Engineer: This site on Pseudomonas dTDP-4-dehydrorhamnose reductase asks a binder to satisfy the backbone hydrogen bonds of a strand edge, cover a greasy helix face and accommodate the charges around both.

The target sequence is: MRATCPQHVLVRFGWLLDDSADGVLGRFLSRAKEPGELLLADDRRGNPTPVDDAARVIISVIKQLDCEAPLWGTYHYAGHEATTPLALGQALLTEARLLHPLAIESPTAQAHAARPDAAEEPQHAVLACKKILHTFGIKPRAWRAGLPSLLDRYYRHV

The starting 68-residue minibinder is: PSFIFFYVSFVSVKFKLKSSSMRPAILKALKEAREEASESSKSGDNPDAKENEKVIDKLQKILEELIQ

Modelled complex:
């Protein structure tokens, strides 16, 4: 009966990162090939979540739904640990220069709070990882560990 | 100067029905997530909605490679 119930499992992800050329990561890396400034916020936090990691999580969840346990509910998953766009951008450039020449060495901080309505994101991922870990045994992975695969795929098509 | 926006809003994937195989269940859930992102993009309520559609497409490609 569980498979035909109207109940569901919903997984919400943090900041998903993919290797599409016209995605947020691809546009950032494309811009980094040219001289200039890359402005990134240092006053907001979130959890980068490589798309490969999200795929692993989805596969693990659906495999376990076949076990007839009542696992319905809302779960959150995000890569460990929370960071800023500025720190994420620096990590991306550090890894990317191993694969491709870049014109920009470091991003430049610019506070997002300069906008009147700007608000910081809370560190929501810590609580989410406990529930999905306790229910599905899914551990958060370090988002830095996922960057080489994203960048290898991105630069393979350049 | 170029302000690069990394804040892709939460992408949610929902599994409503248990499938007899994993592939149809995943593809259905991703199709629904894409439709939700497409509706939000057209209404203008979420400036990240178009980016969410692209990420969902890439996620689908990765999952299809992992599922034999």
């Amino acid at each position: 009966m569980r498979a035909t119930c109207p109940q569901h499992v919903l997984v919400r992800f943090g900041w998903l990162l993919d290797d599409s050329a016209d995605g947020v990561l691809g546009r950032f890396l494309s811009r980094a090939k040219e001289p200039g400034e890359l402005l990134l916020a240092d006053d907001r936090r979130g959890n980068p979540t490589p798309v490969d990691d999200a795929a692993r999580v989805i596969i693990s969840v659906i495999k376990q739904l076949d076990c007839e346990a009542p696992l319905w509910g809302t779960y959150h998953y995000a890569g460990h640990e929370a960071t800023t766009p500025l720190a994420l951008g620096q990590a991306l450039l550090t890894e990317a220069r191993l694969l491709h020449p870049l014109a920009i060495e470091s991003p430049t901080a610019q506070a997002h709070a300069a906008r009147p309505d700007a608000a910081e994101e809370p560190q929501h991922a810590v609580l989410a990882c406990k529930k999905i870990l306790h229910t599905f045994g899914i551990k958060p992975r370090a988002w830095r560990a996922g960057l080489p695969s994203l960048l290898d795929r991105y630069y393979r098509h350049v | 100067p170029s302000f690069i926006f990394f804040y892709v809003s939460f992408v949610s994937v929902k599994f409503k029905l248990k499938s007899s195989s994993m592939r149809p269940a995943i593809l259905k859930a991703l199709k629904e997530a894409r439709e939700e992102a497409s509706e939000s993009s057209k209404s203008g309520d979420n400036p990240d909605a178009k980016e969410n559609e692209k990420v969902i497409d890439k996620l689908q490609k990765i999952l299809e490679e992992l599922i034999q």

Analyst: Every structure and binding outcome here is computed, not measured.

Engineer: Binder Lys16 grazes target Gln7 and His8, while Lys58, on the binder's second helix, forms a salt bridge with target Asp19. What is predicted for Lys16Glu/Lys58Trp?

Analyst: Decline, and a large one, with no reliable bound arrangement. Trading a salt bridge for a bulky ring may hurt, but the two replacements cannot be separated.

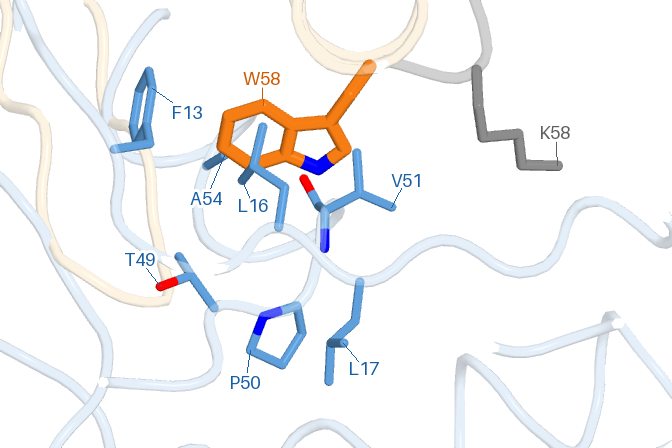
Lys58Trp overlaid on the earlier pose near target Leu16 and Val51, with the old side chain gray, the new one orange and target residues blue. Here and below, any dashes link polar atoms that lie close in one sampled model; only those that persist from model to model count as bonds in the text.

Engineer: Val11, in the binder's second strand, pairs backbones with target Phe13 and touches target Leu16. Say we make Val11Leu: predicted gain, loss or no real change?

Analyst: Loss. Both contacts persist, so the cause may be leucine's weaker preference for strands compared with beta-branched valine.

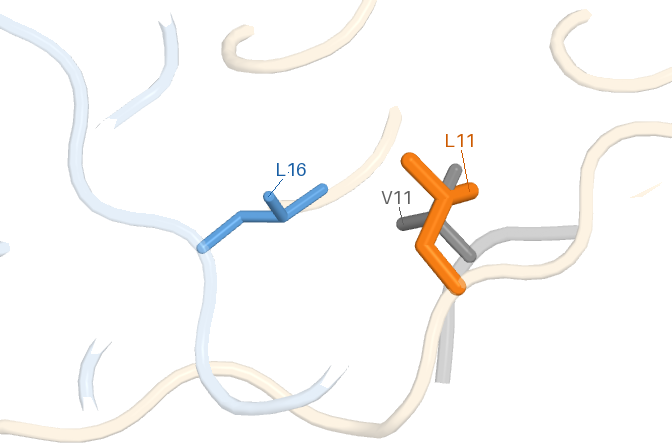
Val11Leu beside target Leu16.

Engineer: Ile26, on the binder's first helix, rests against target Ile58 and Ile62. Following Ile26Leu, how does binding compare with the working design?

Analyst: It is predicted to be far worse, and the binder cannot be placed confidently. This hydrophobic patch may depend on side-chain shape.

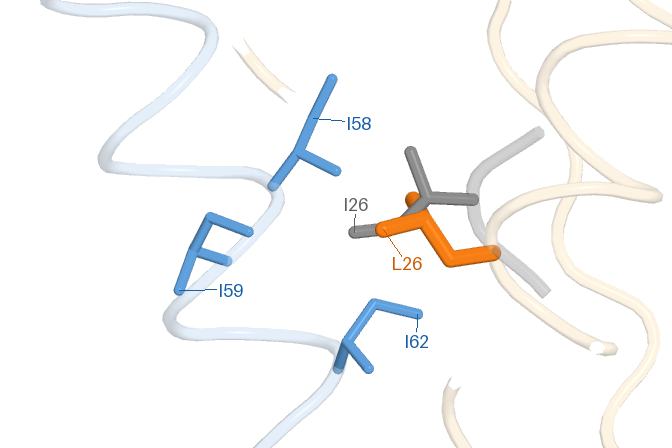
Ile26Leu with target Ile58, Ile59 and Ile62.

Engineer: Binder loop residue Phe10 lies over target Arg12, Phe13 and Gly14, and binder Ile62 meets target Val51. Is Phe10Tyr/Ile62Met expected to increase affinity?

Analyst: No, a large decrease is expected. No dependable pose emerges to show which replacement is responsible.

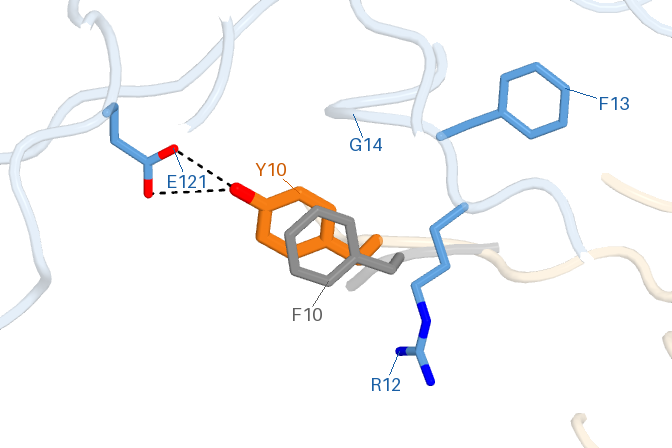
Phe10Tyr near target Arg12, Phe13 and Gly14.

Engineer: Binder Glu51 touches target Val24 and pairs with target Arg27. What is the prediction for Glu51Tyr/Ile62Trp, which also replaces that partner of target Val51?

Analyst: Decline, a steep one, leaving the complex uncertain. Two large rings on the second helix might crowd the interface.

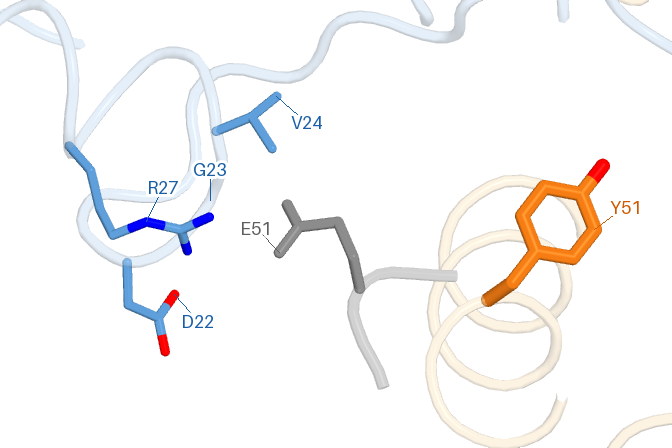
Glu51Tyr overlaid on the earlier pose near target Val24 and Arg27.

Engineer: Binder Val8, in a loop, brushes target Gly14, Trp15, Leu16 and Val24. With Val8Gln, is the prediction gain, loss or no real change?

Analyst: Gain, so this becomes the working design. Gln8 only skims target Trp15, so contacts do not explain it. A polar amide may better suit a partly exposed position.

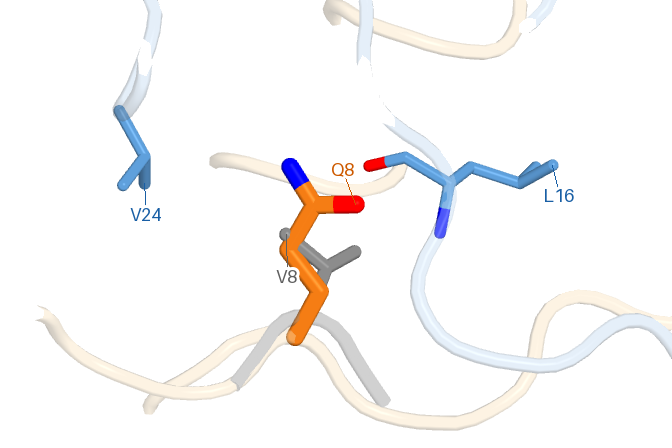
Val8Gln with target Leu16 and Val24.

Engineer: Binder Lys14 touches target His8. Binder Phe15 pairs backbones with target Val9 and nestles against target Ile58, Val61, Ile62 and Leu65. How does Lys14Gly/Phe15Asn compare?

Analyst: Modelled binding is far worse, with no settled pose. Glycine may loosen the strand, and asparagine probably removes a hydrophobic anchor.

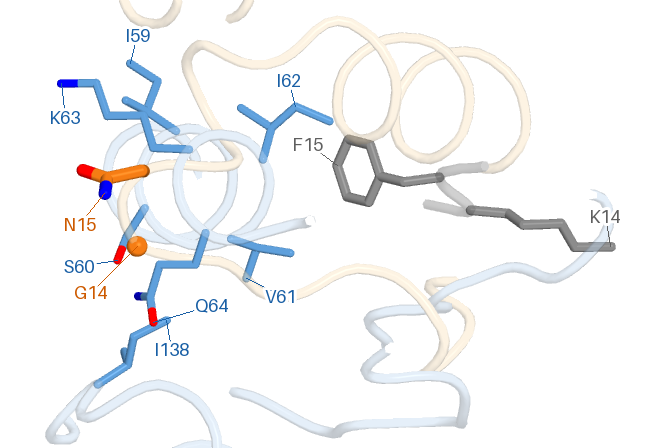
Lys14Gly/Phe15Asn overlaid on the earlier pose near target Val61 and Ile62.

Engineer: Binder Lys16 lightly contacts target Cys5, Gln7 and His8, and binder Val55 sits against target Leu16. Should Lys16Tyr/Val55Met raise affinity?

Analyst: No, a large drop is expected, and the placement is unreliable. Methionine may overfill the space, though both variants replacing Lys16 fare badly, so that position could matter too.

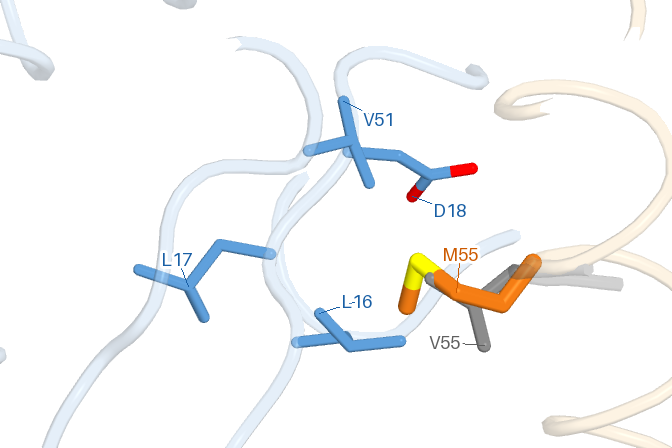
Val55Met near target Leu16, Asp18 and Val51.

Engineer: Phe3, in the binder's first strand, grazes target Arg31, Leu39 and Leu40. Binder Leu17 contacts target Leu65, Pro70 and Trp72. A verdict on the predicted effect of Phe3Tyr/Leu17Gln?

Analyst: Improvement, and both carry forward. Tyr3 lies against target Leu39 and hydrogen-bonds to target His112, while Gln17 keeps only faint contact with target Leu65. The new bond plausibly helps, but neither replacement is tested alone.

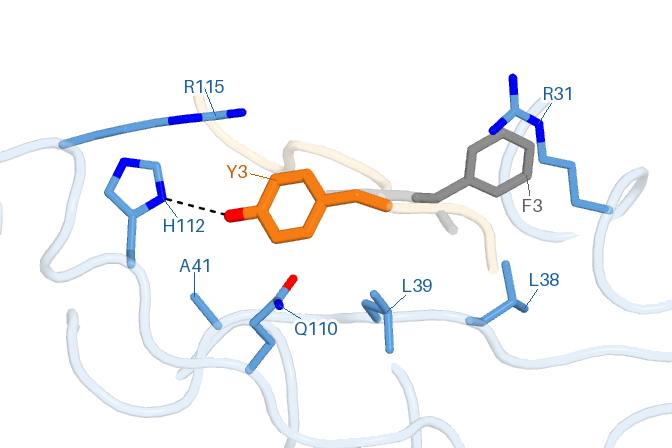
Phe3Tyr with target Leu39, Gln110 and His112.

Engineer: Binder loop residue Lys18 just reaches target Leu65. Say we introduce Lys18Ser: gain, loss or no real change?

Analyst: No real change is predicted, so lysine stays. Serine makes no lasting target contact, suggesting that this side chain contributes little.

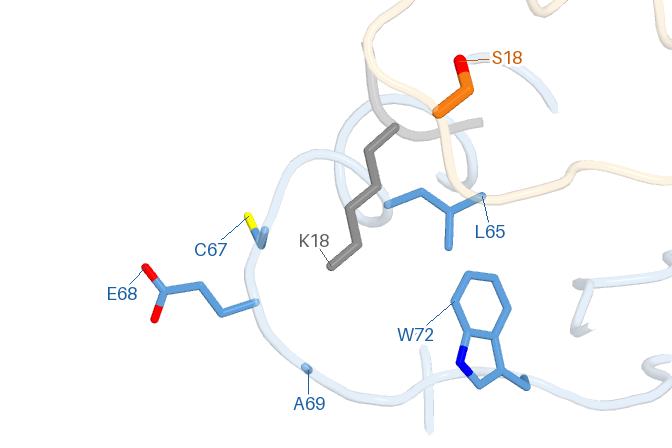
Lys18Ser near target Leu65 and Trp72.

Engineer: Binder Pro1 rests on target Leu39. How does Pro1Asn compare with the working design?

Analyst: It is predicted to bind comparably, and proline remains. Asparagine brushes target Glu37 and Leu39, so close packing at this chain end seems dispensable.

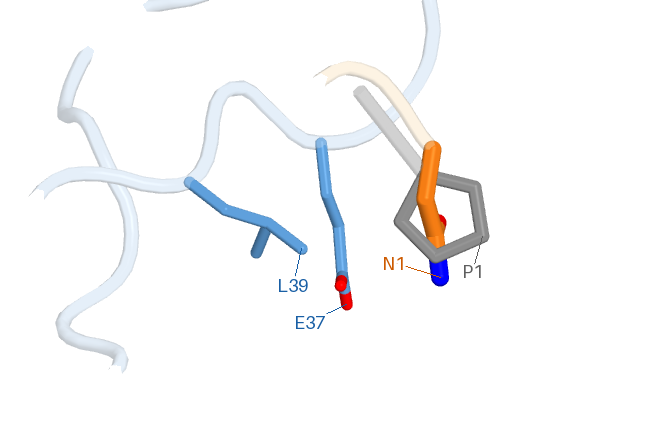
Pro1Asn with target Glu37 and Leu39.

Engineer: Leu63, on the binder's second helix, presses against target Ala55, Ile58 and Ile59. Is Leu63Ala expected to increase affinity?

Analyst: Yes, an increase is expected, and it joins the working design. Alanine scarcely reaches target Ala55 and Ile59, but binder Phe15 gains contacts with target Val9 and Val11, and binder Met22 with target Ile59. Binder Ile26 loses target Ile58, and binder Ile62 loses target Val51. Less bulk may let the neighbours settle more favorably.

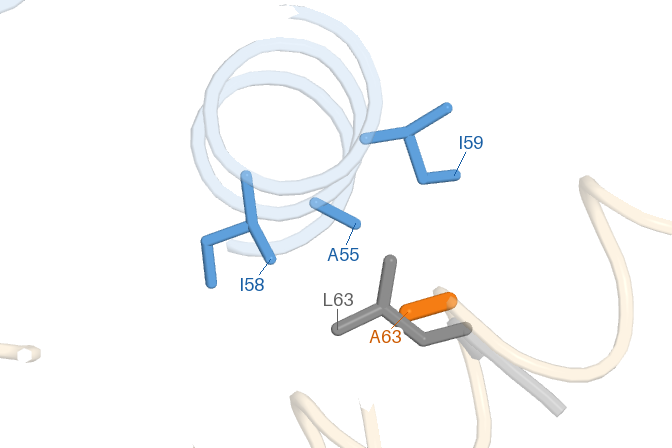
Leu63Ala facing target Ala55, Ile58 and Ile59.

Engineer: Binder Val11 still pairs with target Phe13 and touches target Leu16. What effect is predicted for Val11Ile?

Analyst: None, so valine stays. Isoleucine keeps both contacts, though binder Phe6 loses target Leu92. Its tolerance, unlike leucine's, supports a preference for beta branching.

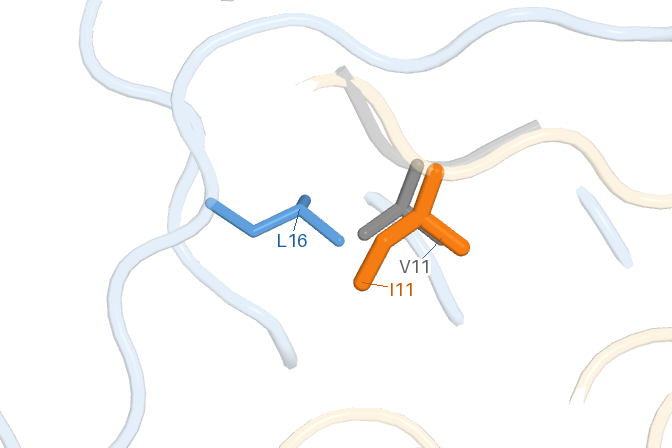
Val11Ile beside target Leu16.

Engineer: Binder loop residue Tyr7 now only skims target Trp15. Say we combine replacements as Tyr7His/Val11Ile: gain, loss or no real change?

Analyst: No real change in computed binding, and neither is kept. His7 hydrogen-bonds to target Glu121, Ile11 retains the strand contacts, and binder Ile62 shifts from target Arg153 to Val51. The new bond may merely repay the cost of displacing water.

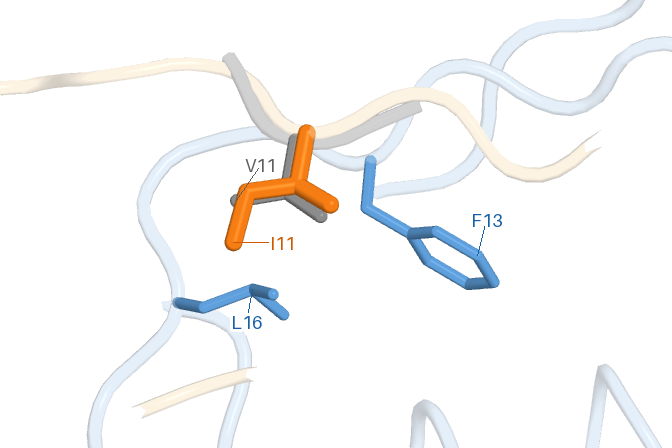
Val11Ile with target Phe13 and Leu16.

Engineer: Binder Phe10 currently covers target Arg12 and Gly14. How does Phe10Tyr alone compare?

Analyst: It is predicted to bind worse. Tyrosine keeps only target Gly14. Binder Phe15 loses target Val11, binder Met22 loses target Ile59, and binder Ile62 again swaps target Arg153 for Val51. The hydroxyl may fit poorly and nudge the binder, which could also contribute to the Phe10Tyr/Ile62Met result.

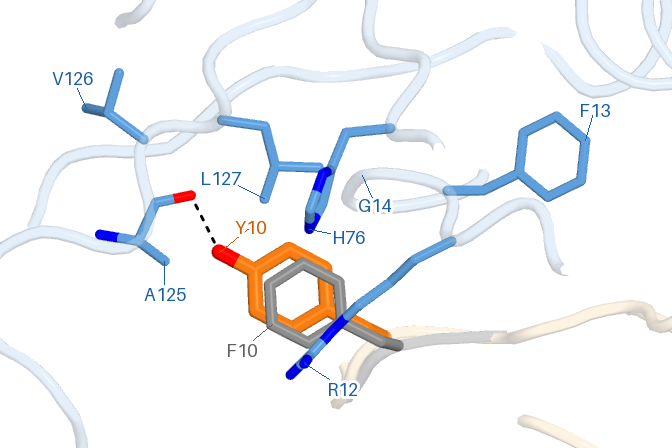
Phe10Tyr near target Arg12, Gly14 and His76.

Engineer: Binder Glu51 retains its salt bridge with target Arg27. Is Glu51Ala expected to increase affinity?

Analyst: No, little change is expected, and glutamate stays. Alanine has no stable target contact, binder Val55 picks up target Asp18, and binder Ile62 makes the same swap. The bridge appears optional, which points toward added bulk as the trouble in Glu51Tyr/Ile62Trp.

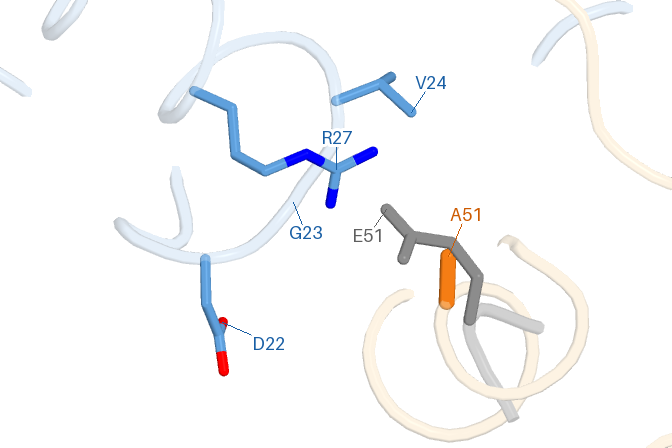
Glu51Ala near target Val24 and Arg27.

Engineer: Which design comes out best overall?

Analyst: The one carrying Phe3Tyr/Val8Gln/Leu17Gln/Leu63Ala. It is predicted to bind far better than the start, with a confidently modelled interface.

Its sequence is: PSYIFFYQSFVSVKFKQKSSSMRPAILKALKEAREEASESSKSGDNPDAKENEKVIDKLQKIAEELIQ

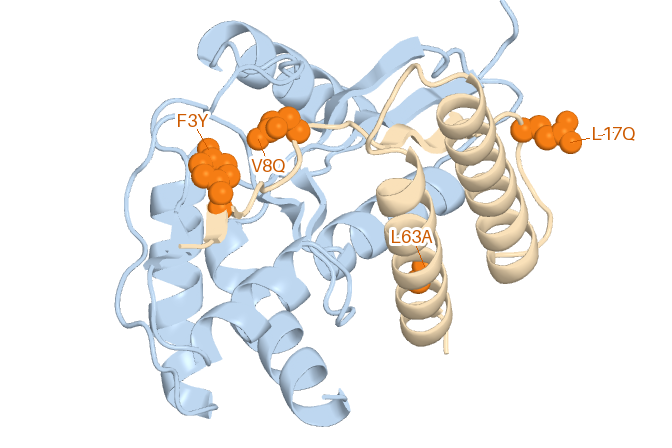
The final complex, with the target pale blue, the binder pale orange and side chains that differ from the start as orange spheres.

Engineer: What does this target want from a binder?

Analyst: The predictions favor two stretches of backbone pairing: binder Ser2 and Ile4 along target Glu37 and Leu39, and binder Val11, Val13 and Phe15 along target Phe13, Val11 and Val9. Hydrophobic side chains surround them. Binder Phe6 sits among target Val24, Phe28, Leu40 and Leu88, while binder Phe15, Met22, Ile26, Leu59 and Leu66 cover the target helix running from Val51 to Lys63.

On the binder, they favor beta branching at 11, phenylalanine at 10, isoleucine at 26, glutamine at 8, a small residue at 63, and Tyr3 together with Gln17. Positions 1, 18 and 51 tolerate the replacements tried singly. The predictions argue against leucine at 11 or 26 and tyrosine at 10. Less certainly, because those replacements come in pairs, they also disfavor stripping the side chains at 14 and 15, replacing Lys16, or putting longer or bulkier residues at 55, 58 and 62.